Designing a small binder for a TfoX family protein

This site on a TfoX family protein from Hyphomicrobiales posed a mixed chemical problem. Nonpolar side chains, glycine-rich stretches of backbone and charged groups lay close together, so a binder had to cover greasy surface without stranding polar atoms away from water. All structures and binding outcomes here were model predictions, and experiments might show something different.

Target sequence: MFGGAGVYCDGLMFGLVAGEVLYFRVDAGNGAAFAAEGLEPFTYQARGRDVVLPYRRVPERLFDDPDEMTAWAREALAAARRAAARRRPRHGRSRP

Starting binder, 88 residues: MSLIEFLARVEEALPRVSDSLITIAFEGDGKNAYRVFRRDKKDPSSIKRYYAEQDGDKLTITSEKGESREFTVKSLEEAFEAFSKVVQ

Backbone model:
């Protein structure tokens, strides 16, 4: 990747930009909306393998609808917050 | 359109995401070095700049003041996390 960006709120990355495409973070809480519109995940090559990140392409129509864009962005931020919460607490990392 | 122009479009489209919106852009030189730009939506005229260089798994991020931090980065996600820690 020669150029790209992370979009962060309160230190949490919820958006990713590559190749003039915006991707939002997804999980089980918000992924159905993306699947319903057939929106592809972000992938990149590493060590000869495709790596799939938990980000999916944002529909182009949202750039013309600020209220809906904001709603989708808030869901992506919620997904980012859930992921961050799952990585904590530090002393309670995965139990045996 | 340029990465920065597209990011401005993205930032404009996200007017009500709460608290603070920070965009950290990077543009590579085609080898192992990157110019890094931090944009804060609350103050879009104030762009902070960093330089990043990757050598294998080592990512070094250097501020305009010359302060450097090193990270072990084995994935793109870890690189994004490293940027977040430096630019807070």
């Amino acid at each position: 990747m020669f150029g790209g960006a992370g979009v962060y709120c309160d230190g949490l990355m919820f958006g990713l930009v590559a190749g003039e495409v915006l991707y939002f973070r997804v999980d089980a809480g918000n992924g159905a909306a993306f699947a319903a519109e057939g929106l592809e995940p972000f992938t990149y090559q590493a060590r000869g393998r495709d790596v799939v990140l938990p980000y999916r392409r944002v529909p182009e129509r949202l750039f013309d609808d600020p209220d809906e864009m904001t709603a989708w962005a808030r869901e992506a931020l919620a997904a980012a917050r859930r992921a961050a919460a799952r990585r904590r607490p530090r002393h309670g990392r995965s139990r045996p | 359109m340029s990465l920065i122009e597209f990011l401005a479009r993205v930032e404009e489209a996200l007017p009500r995401v709460s608290d603070s919106l920070i965009t950290i852009a990077f543009e590579g030189d085609g080898k192992n070095a990157y110019r890094v730009f931090r944009r804060d939506k609350k103050d879009p005229s104030s762009i902070k700049r960093y330089y990043a260089e990757q050598d294998g798994d080592k990512l070094t991020i250097t501020s305009e003041k010359g302060e450097s931090r090193e990270f072990t980065v084995k994935s793109l996600e870890e690189a994004f996390e490293a940027f977040s820690k430096v630019v807070q």

Initially, the binder's first helix lay against target V17, L22 and F63, its first strand paired with target G4, G6 and Y8, and its second helix reached target M13, F42 and Y44. Each design was made from the best so far, the incumbent, and compared with it. Substitutions always refer to the binder.

Design 1. F6H, D57E and E77Q were made together. F6, in the first helix, had rested against target V17, E20, V21, L22 and F63. E77, in the second, had touched target L53, while loop residue D57 had no regular partner. Predicted affinity for the target worsened. H6 kept only target F63, and neither E57 nor Q77 held a contact. Reduced nonpolar coverage may have contributed, but no single substitution could be blamed.

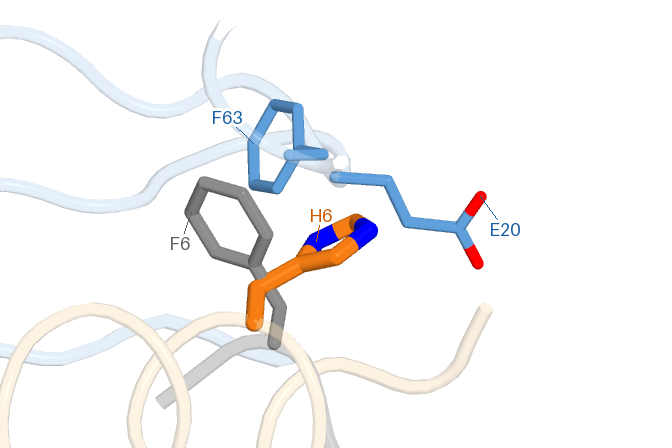
F6H near target E20 and F63, with the old binder laid onto the new pose (old side chain gray, new orange, target residues blue). Dashes in these pictures mark polar contacts in a single prediction; the text goes by what most predictions agree on, which may be fewer bonds.

Design 2. D19N changed a loop residue clear of the target. F80W enlarged a second-helix ring that had met target A5, G6, M13 and L16, with a backbone hydrogen bond to Y8. Versus the incumbent, this was probably the weaker binder in the prediction. W80 lay against target Y8 and G11 instead, N19 remained unengaged, and binder R16 and G28 lost hydrogen bonds. The larger indole may have fitted the original niche poorly.

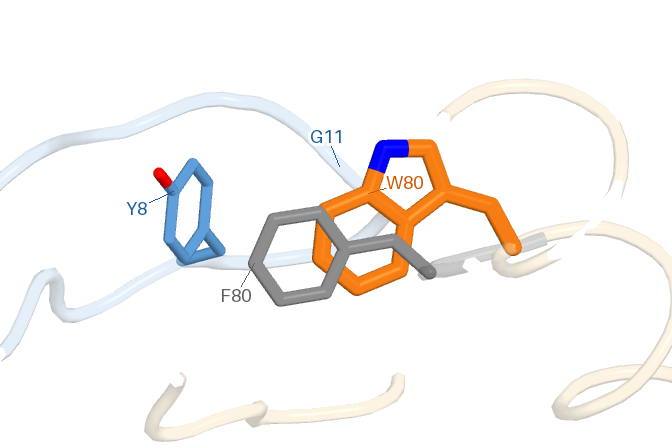
F80W with target Y8 and G11, the old binder laid onto the new pose.

Design 3. L3Q, Y34E and F80Q put polar groups in place of a first-helix leucine on target G3 and G4, a second-strand tyrosine grazing target M1, and the F80 ring. Modelled with the target, the variant seemed a far weaker binder. Q3 made only glancing contact and E34 none that lasted. Q80 hydrogen-bonded to target Y8 and touched M13, but left A5, G6 and L16. The added polar bonding apparently could not repay the lost nonpolar contact.

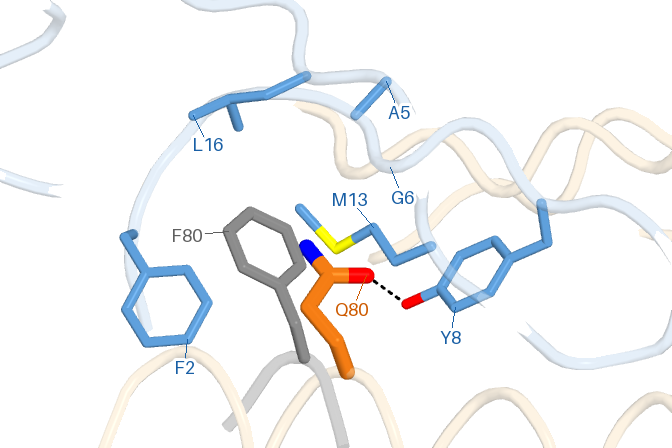
F80Q with target F2, A5, G6, Y8, M13 and L16.

Design 4. L7W and I24F introduced aromatic rings. L7, in the first helix, had touched target A5 and V17. I24, in the first strand, had paired with the backbone of target G6 and leaned on Y8. The variant was predicted to bind less tightly than the incumbent. W7 kept only target A5, and binder F24 retained the backbone bond but lost target Y8. The bigger side chains made fewer contacts, suggesting a mismatch of shape.

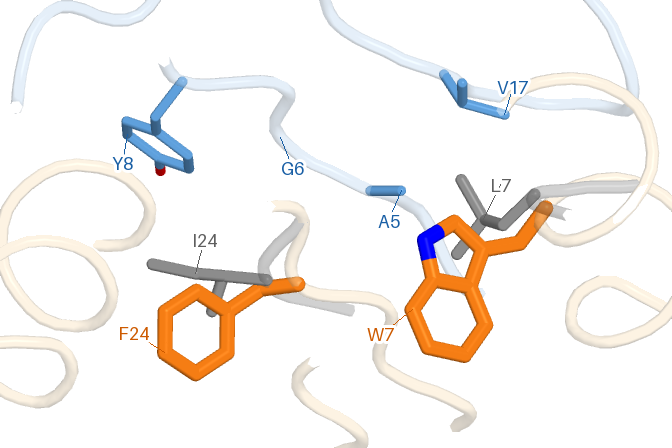
I24F and L7W with target A5, G6, Y8 and V17.

Design 5. V10D changed a first-helix valine seated against target L22 and F63, and A25L enlarged a strand residue that had skimmed target G4 and A5. Predicted binding fell steeply, and the binder could no longer be placed reliably. With no trustworthy contacts to read, the cause remained an inference. A carboxylate is costly to bury against leucine and phenylalanine, though L25 might also have crowded the strand.

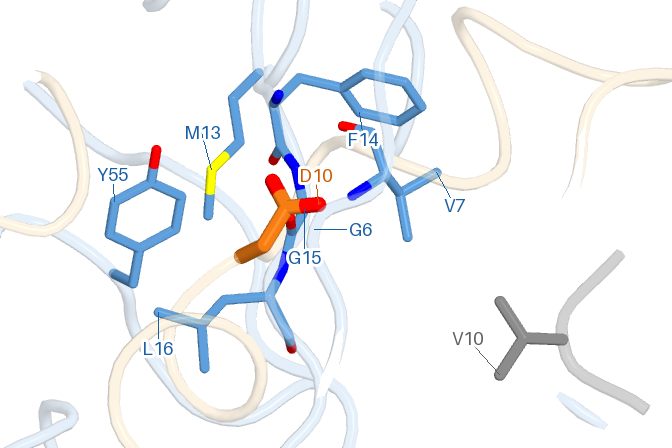
V10D laid onto the earlier design's pose, with target G6, V7, M13, F14, G15, L16 and Y55.

Design 6. I22M altered a first-strand residue whose contribution had been a backbone hydrogen bond with target Y8. Predicted affinity improved, and this design became the incumbent. M22 kept the bond and added side-chain contact with target Y8, probably because unbranched, flexible methionine could reach the ring. Binder S20 also engaged target D10, while binder R16 lost its salt bridge to target D67 and binder L21 left target V7.

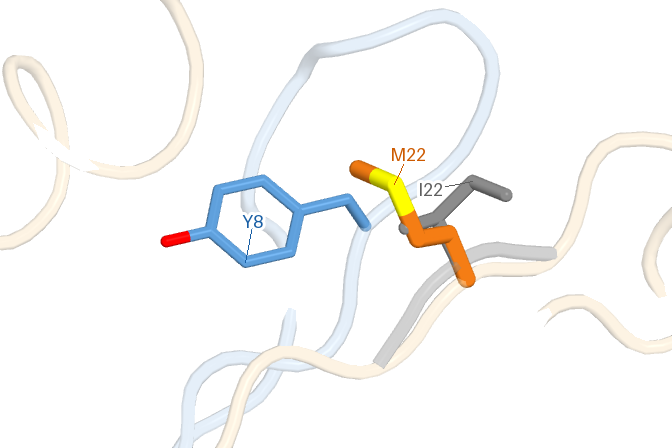
I22M beside target Y8.

Design 7. L7I, S20I and A25V added branching next to the backbone. L7 had touched target A5 and V17, loop residue S20 had hydrogen-bonded to target D10, and A25 had skimmed target G4 and A5. Against the incumbent, the variant was expected to be the weaker binder. I7 and V25 kept the same partners, but I20 merely brushed target C9, and M22 lost its side-chain contact with target Y8. Removing the hydroxyl that served target D10 was a plausible cost.

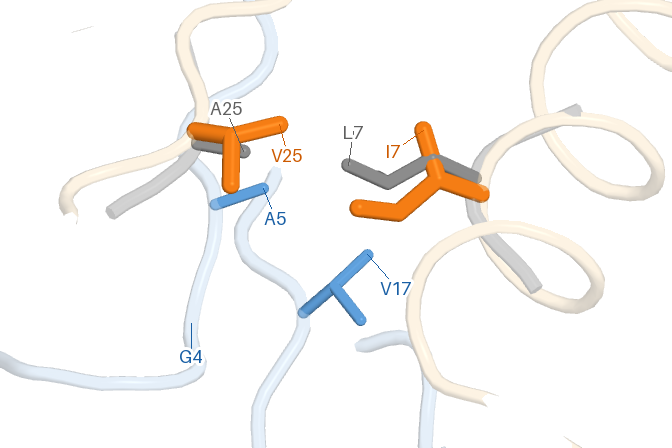
L7I and A25V with target G4, A5 and V17.

Design 8. F6V, A13V and S20N changed the ring spanning target V17 to F63, a first-helix alanine touching target F63, and the serine bonded to target D10. In the modelled complex, the variant appeared a much weaker binder. V6 reached only target V17 and E20, V13 met target P66 and M69, and N20 still bonded to target D10, though not to its backbone. Both helix positions had let go of target F63, which perhaps explained the large drop.

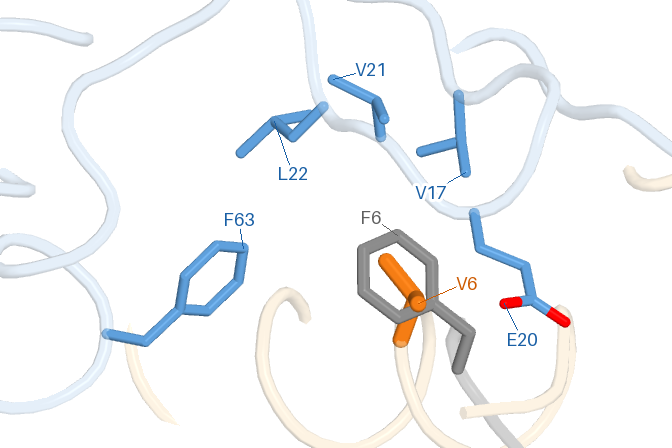
F6V with target V17, E20, V21, L22 and F63.

Design 9. L3A, L7I and L14I replaced leucines in and just after the first helix. L3 had touched target G3 and G4, L7 target A5 and V17, and L14 target M69. The variant was computed to bind less tightly than the incumbent. A3 lost its contacts and I7 kept only target A5. I14 added target F24, and binder E77 gained a salt bridge to target R25, but these gains seemingly did not offset the thinner contact along the helix.

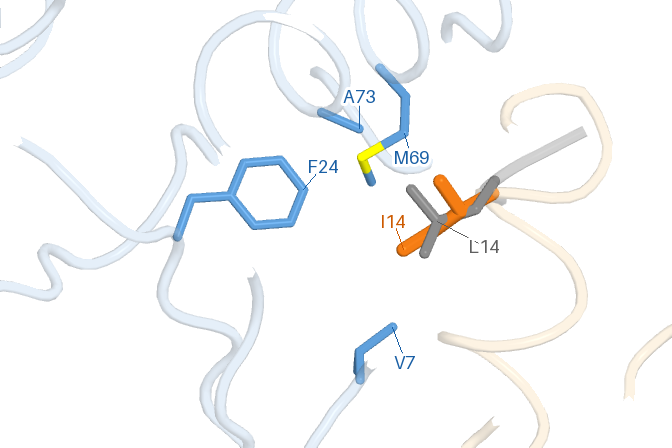
L14I with target V7, F24, M69 and A73.

Design 10. F6Y and S20N revisited the ring beside target L22 and F63 and the serine on target D10. With them came L76R, at a second-helix leucine that had met target F42 and Y44. Predicted binding was tentatively reduced. Y6 hydrogen-bonded to the backbone of target L22 but lost close contact with L22 and F63. N20 kept a bond to target D10, and R76 only grazed target M1. Lost nonpolar contact was a possible cause, though which substitution mattered was unresolved.

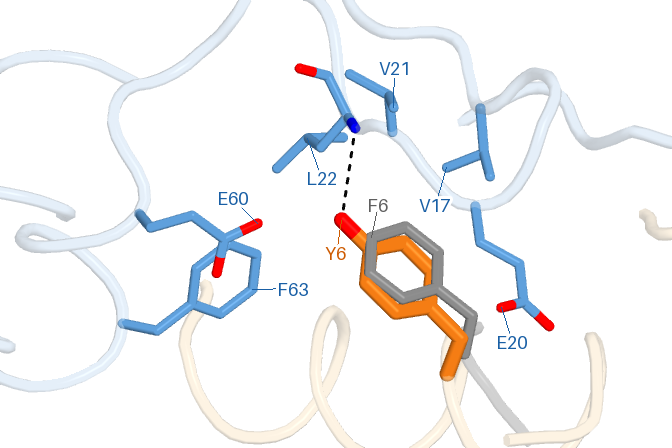
F6Y with target V17, E20, V21, L22, E60 and F63.

Design 11. R16F, T23V and A82V each increased nonpolar character. Loop residue R16 had made a backbone hydrogen bond to target R74, strand residue T23 had touched target V7, and A82, in the second helix, had no regular partner. Predicted affinity improved, giving a new incumbent. The binder shifted, V23 paired with the backbone of target Y8, and binder L21 with that of target D10, while F16 and V82 made no lasting contact. Valine suits strands and may have favored the new pairing, but its effect was not isolated.

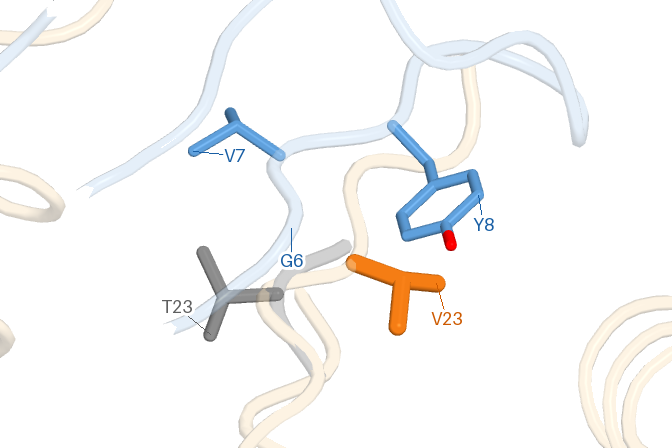
T23V with target G6, V7 and Y8.

Design 12. L3Y, P15Y and F80Q replaced a leucine on target G3, a loop proline without a regular partner, and the ring that now lay against target Y8 and G11. Relative to the incumbent, the variant was predicted to be a far weaker binder. None of the new side chains held a contact, the binder moved again, and binder L21 lost its pairing with target D10. As in design 3, removing the ring at position 80 may have deprived the second helix of an anchor.

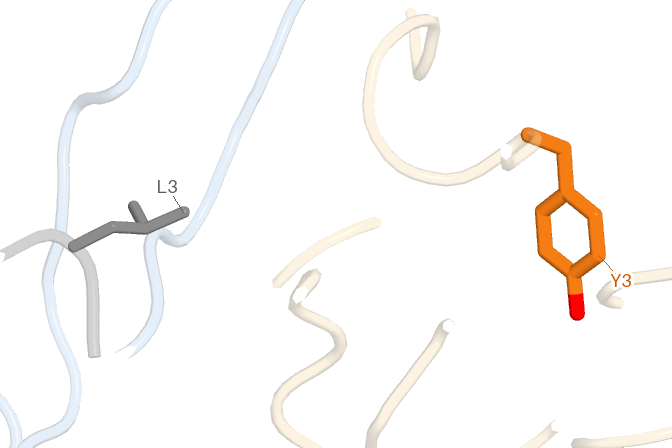
L3Y with the old binder laid onto the new pose and no target residue close enough to draw.

Design 13. F6H was made alone, at the ring still touching target V17, E20, V21, L22 and F63. Modelled with the target, the variant seemed no different as a binder, and the incumbent stayed. H6 rested against target E20 and hydrogen-bonded to its backbone. That bond may have compensated for the lost nonpolar contact. Phenylalanine was therefore replaceable in this background, a warning against blaming F6H alone for design 1.

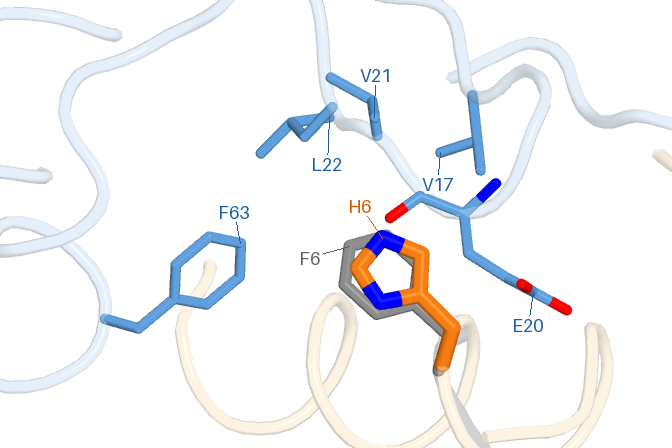
F6H with target V17, E20, V21, L22 and F63.

Design 14. E27R reversed the charge of a first-strand residue grazing target M1 and G4, and L76R replaced a leucine now touching target Y8. The variant was predicted to bind more tightly than the incumbent and took its place. R27 skimmed the same residues as before, and R76 only brushed target M1 and Y8, so the contacts did not explain the gain. Added positive charge might have suited the site's acidic groups, although L76R had also been part of the less favorable design 10.

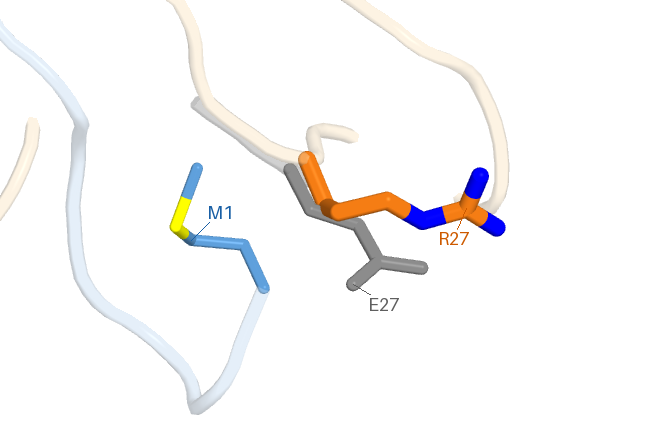
E27R near target M1.

Design 15. F6Y, A13M and L14Y enlarged the ring spanning target V17 to F63, the alanine on target F63, and a leucine lightly touching target V7, F14, F24 and M69. Predicted binding was greatly reduced. Y6 bonded to the backbone of target L22 but lost V17, M13 on the binder met target F24 and M69 instead of F63, and Y14 found no stable partner. The combined bulk may have kept the helix from seating well.

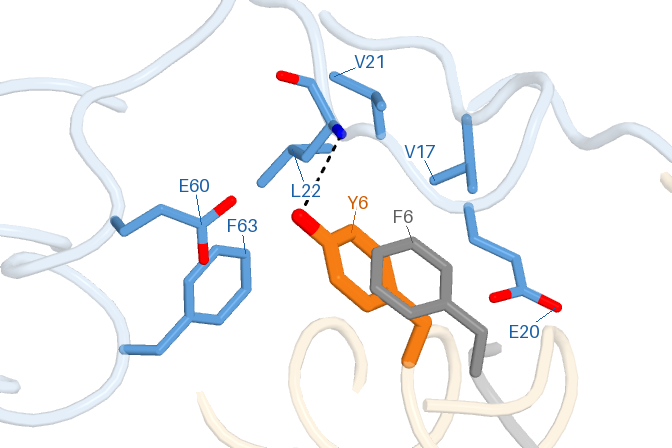
F6Y with target V17, E20, V21, L22, E60 and F63.

Design 16. L3M, F6Y and S20V changed a leucine whose backbone bonded to target E20, the same F6 ring, and the serine bonded to target D10. Predicted affinity worsened. M3 preserved the backbone bond, and Y6 again traded close contact with target L22 and F63 for a bond to the L22 backbone. V20 touched target C9 but had no hydroxyl to offer D10. Either exchange could have been costly.

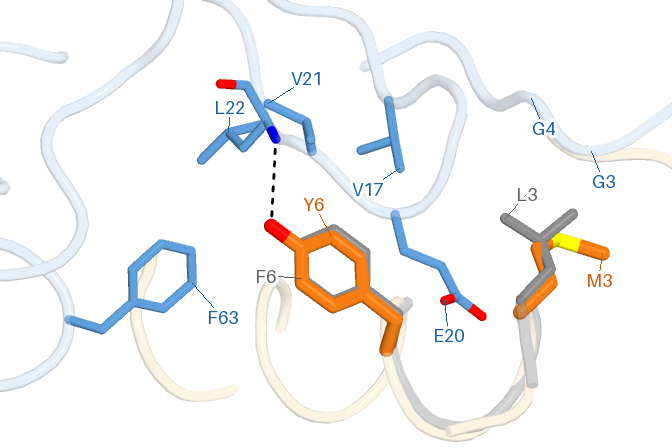
F6Y and L3M with target G3, G4, V17, E20, V21, L22 and F63.

The best binder overall was design 14, predicted to bind far better than the start, with a confidently modelled interface. It carried R16F, I22M, T23V, E27R, L76R and A82V.

Final sequence: MSLIEFLARVEEALPFVSDSLMVIAFRGDGKNAYRVFRRDKKDPSSIKRYYAEQDGDKLTITSEKGESREFTVKSREEAFEVFSKVVQ

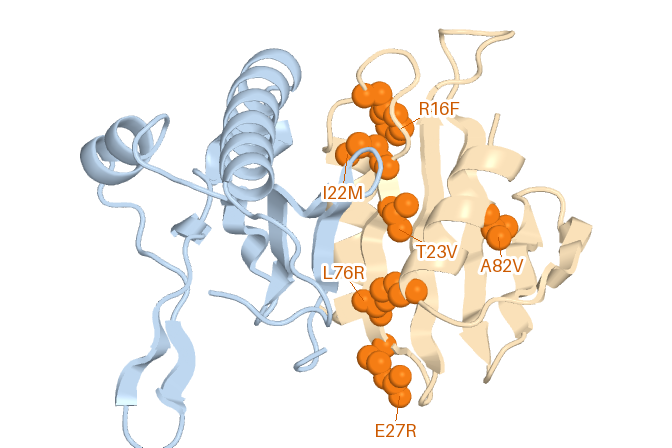
The final complex, with the target pale blue, the binder pale orange and side chains that differ from the start as orange spheres.

The predictions favored a compact nonpolar helix face, with binder F6, L7, V10 and A13 covering target A5, V17, L22 and F63. Histidine was tolerated at position 6 when tested alone. Beside the helix, they favored backbone pairing of binder L21, V23 and A25 with target D10, Y8 and G6. Flexible methionine at position 22, finally against target C9 and F14, was the only gain traced to a single substitution. Serine at position 20 supplied a hydrogen bond to target D10, and phenylalanine at 80 covered target Y8 and G11. Arginines at 27 and 76 were favored as a pair, for unclear reasons.

The predictions disfavored designs with charge at position 10, valine or tyrosine at 6, extra bulk at 7 or 13, nonpolar residues at 20, or glutamine or tryptophan at 80. Those substitutions all came with others, so each was a caution rather than a separately established rule.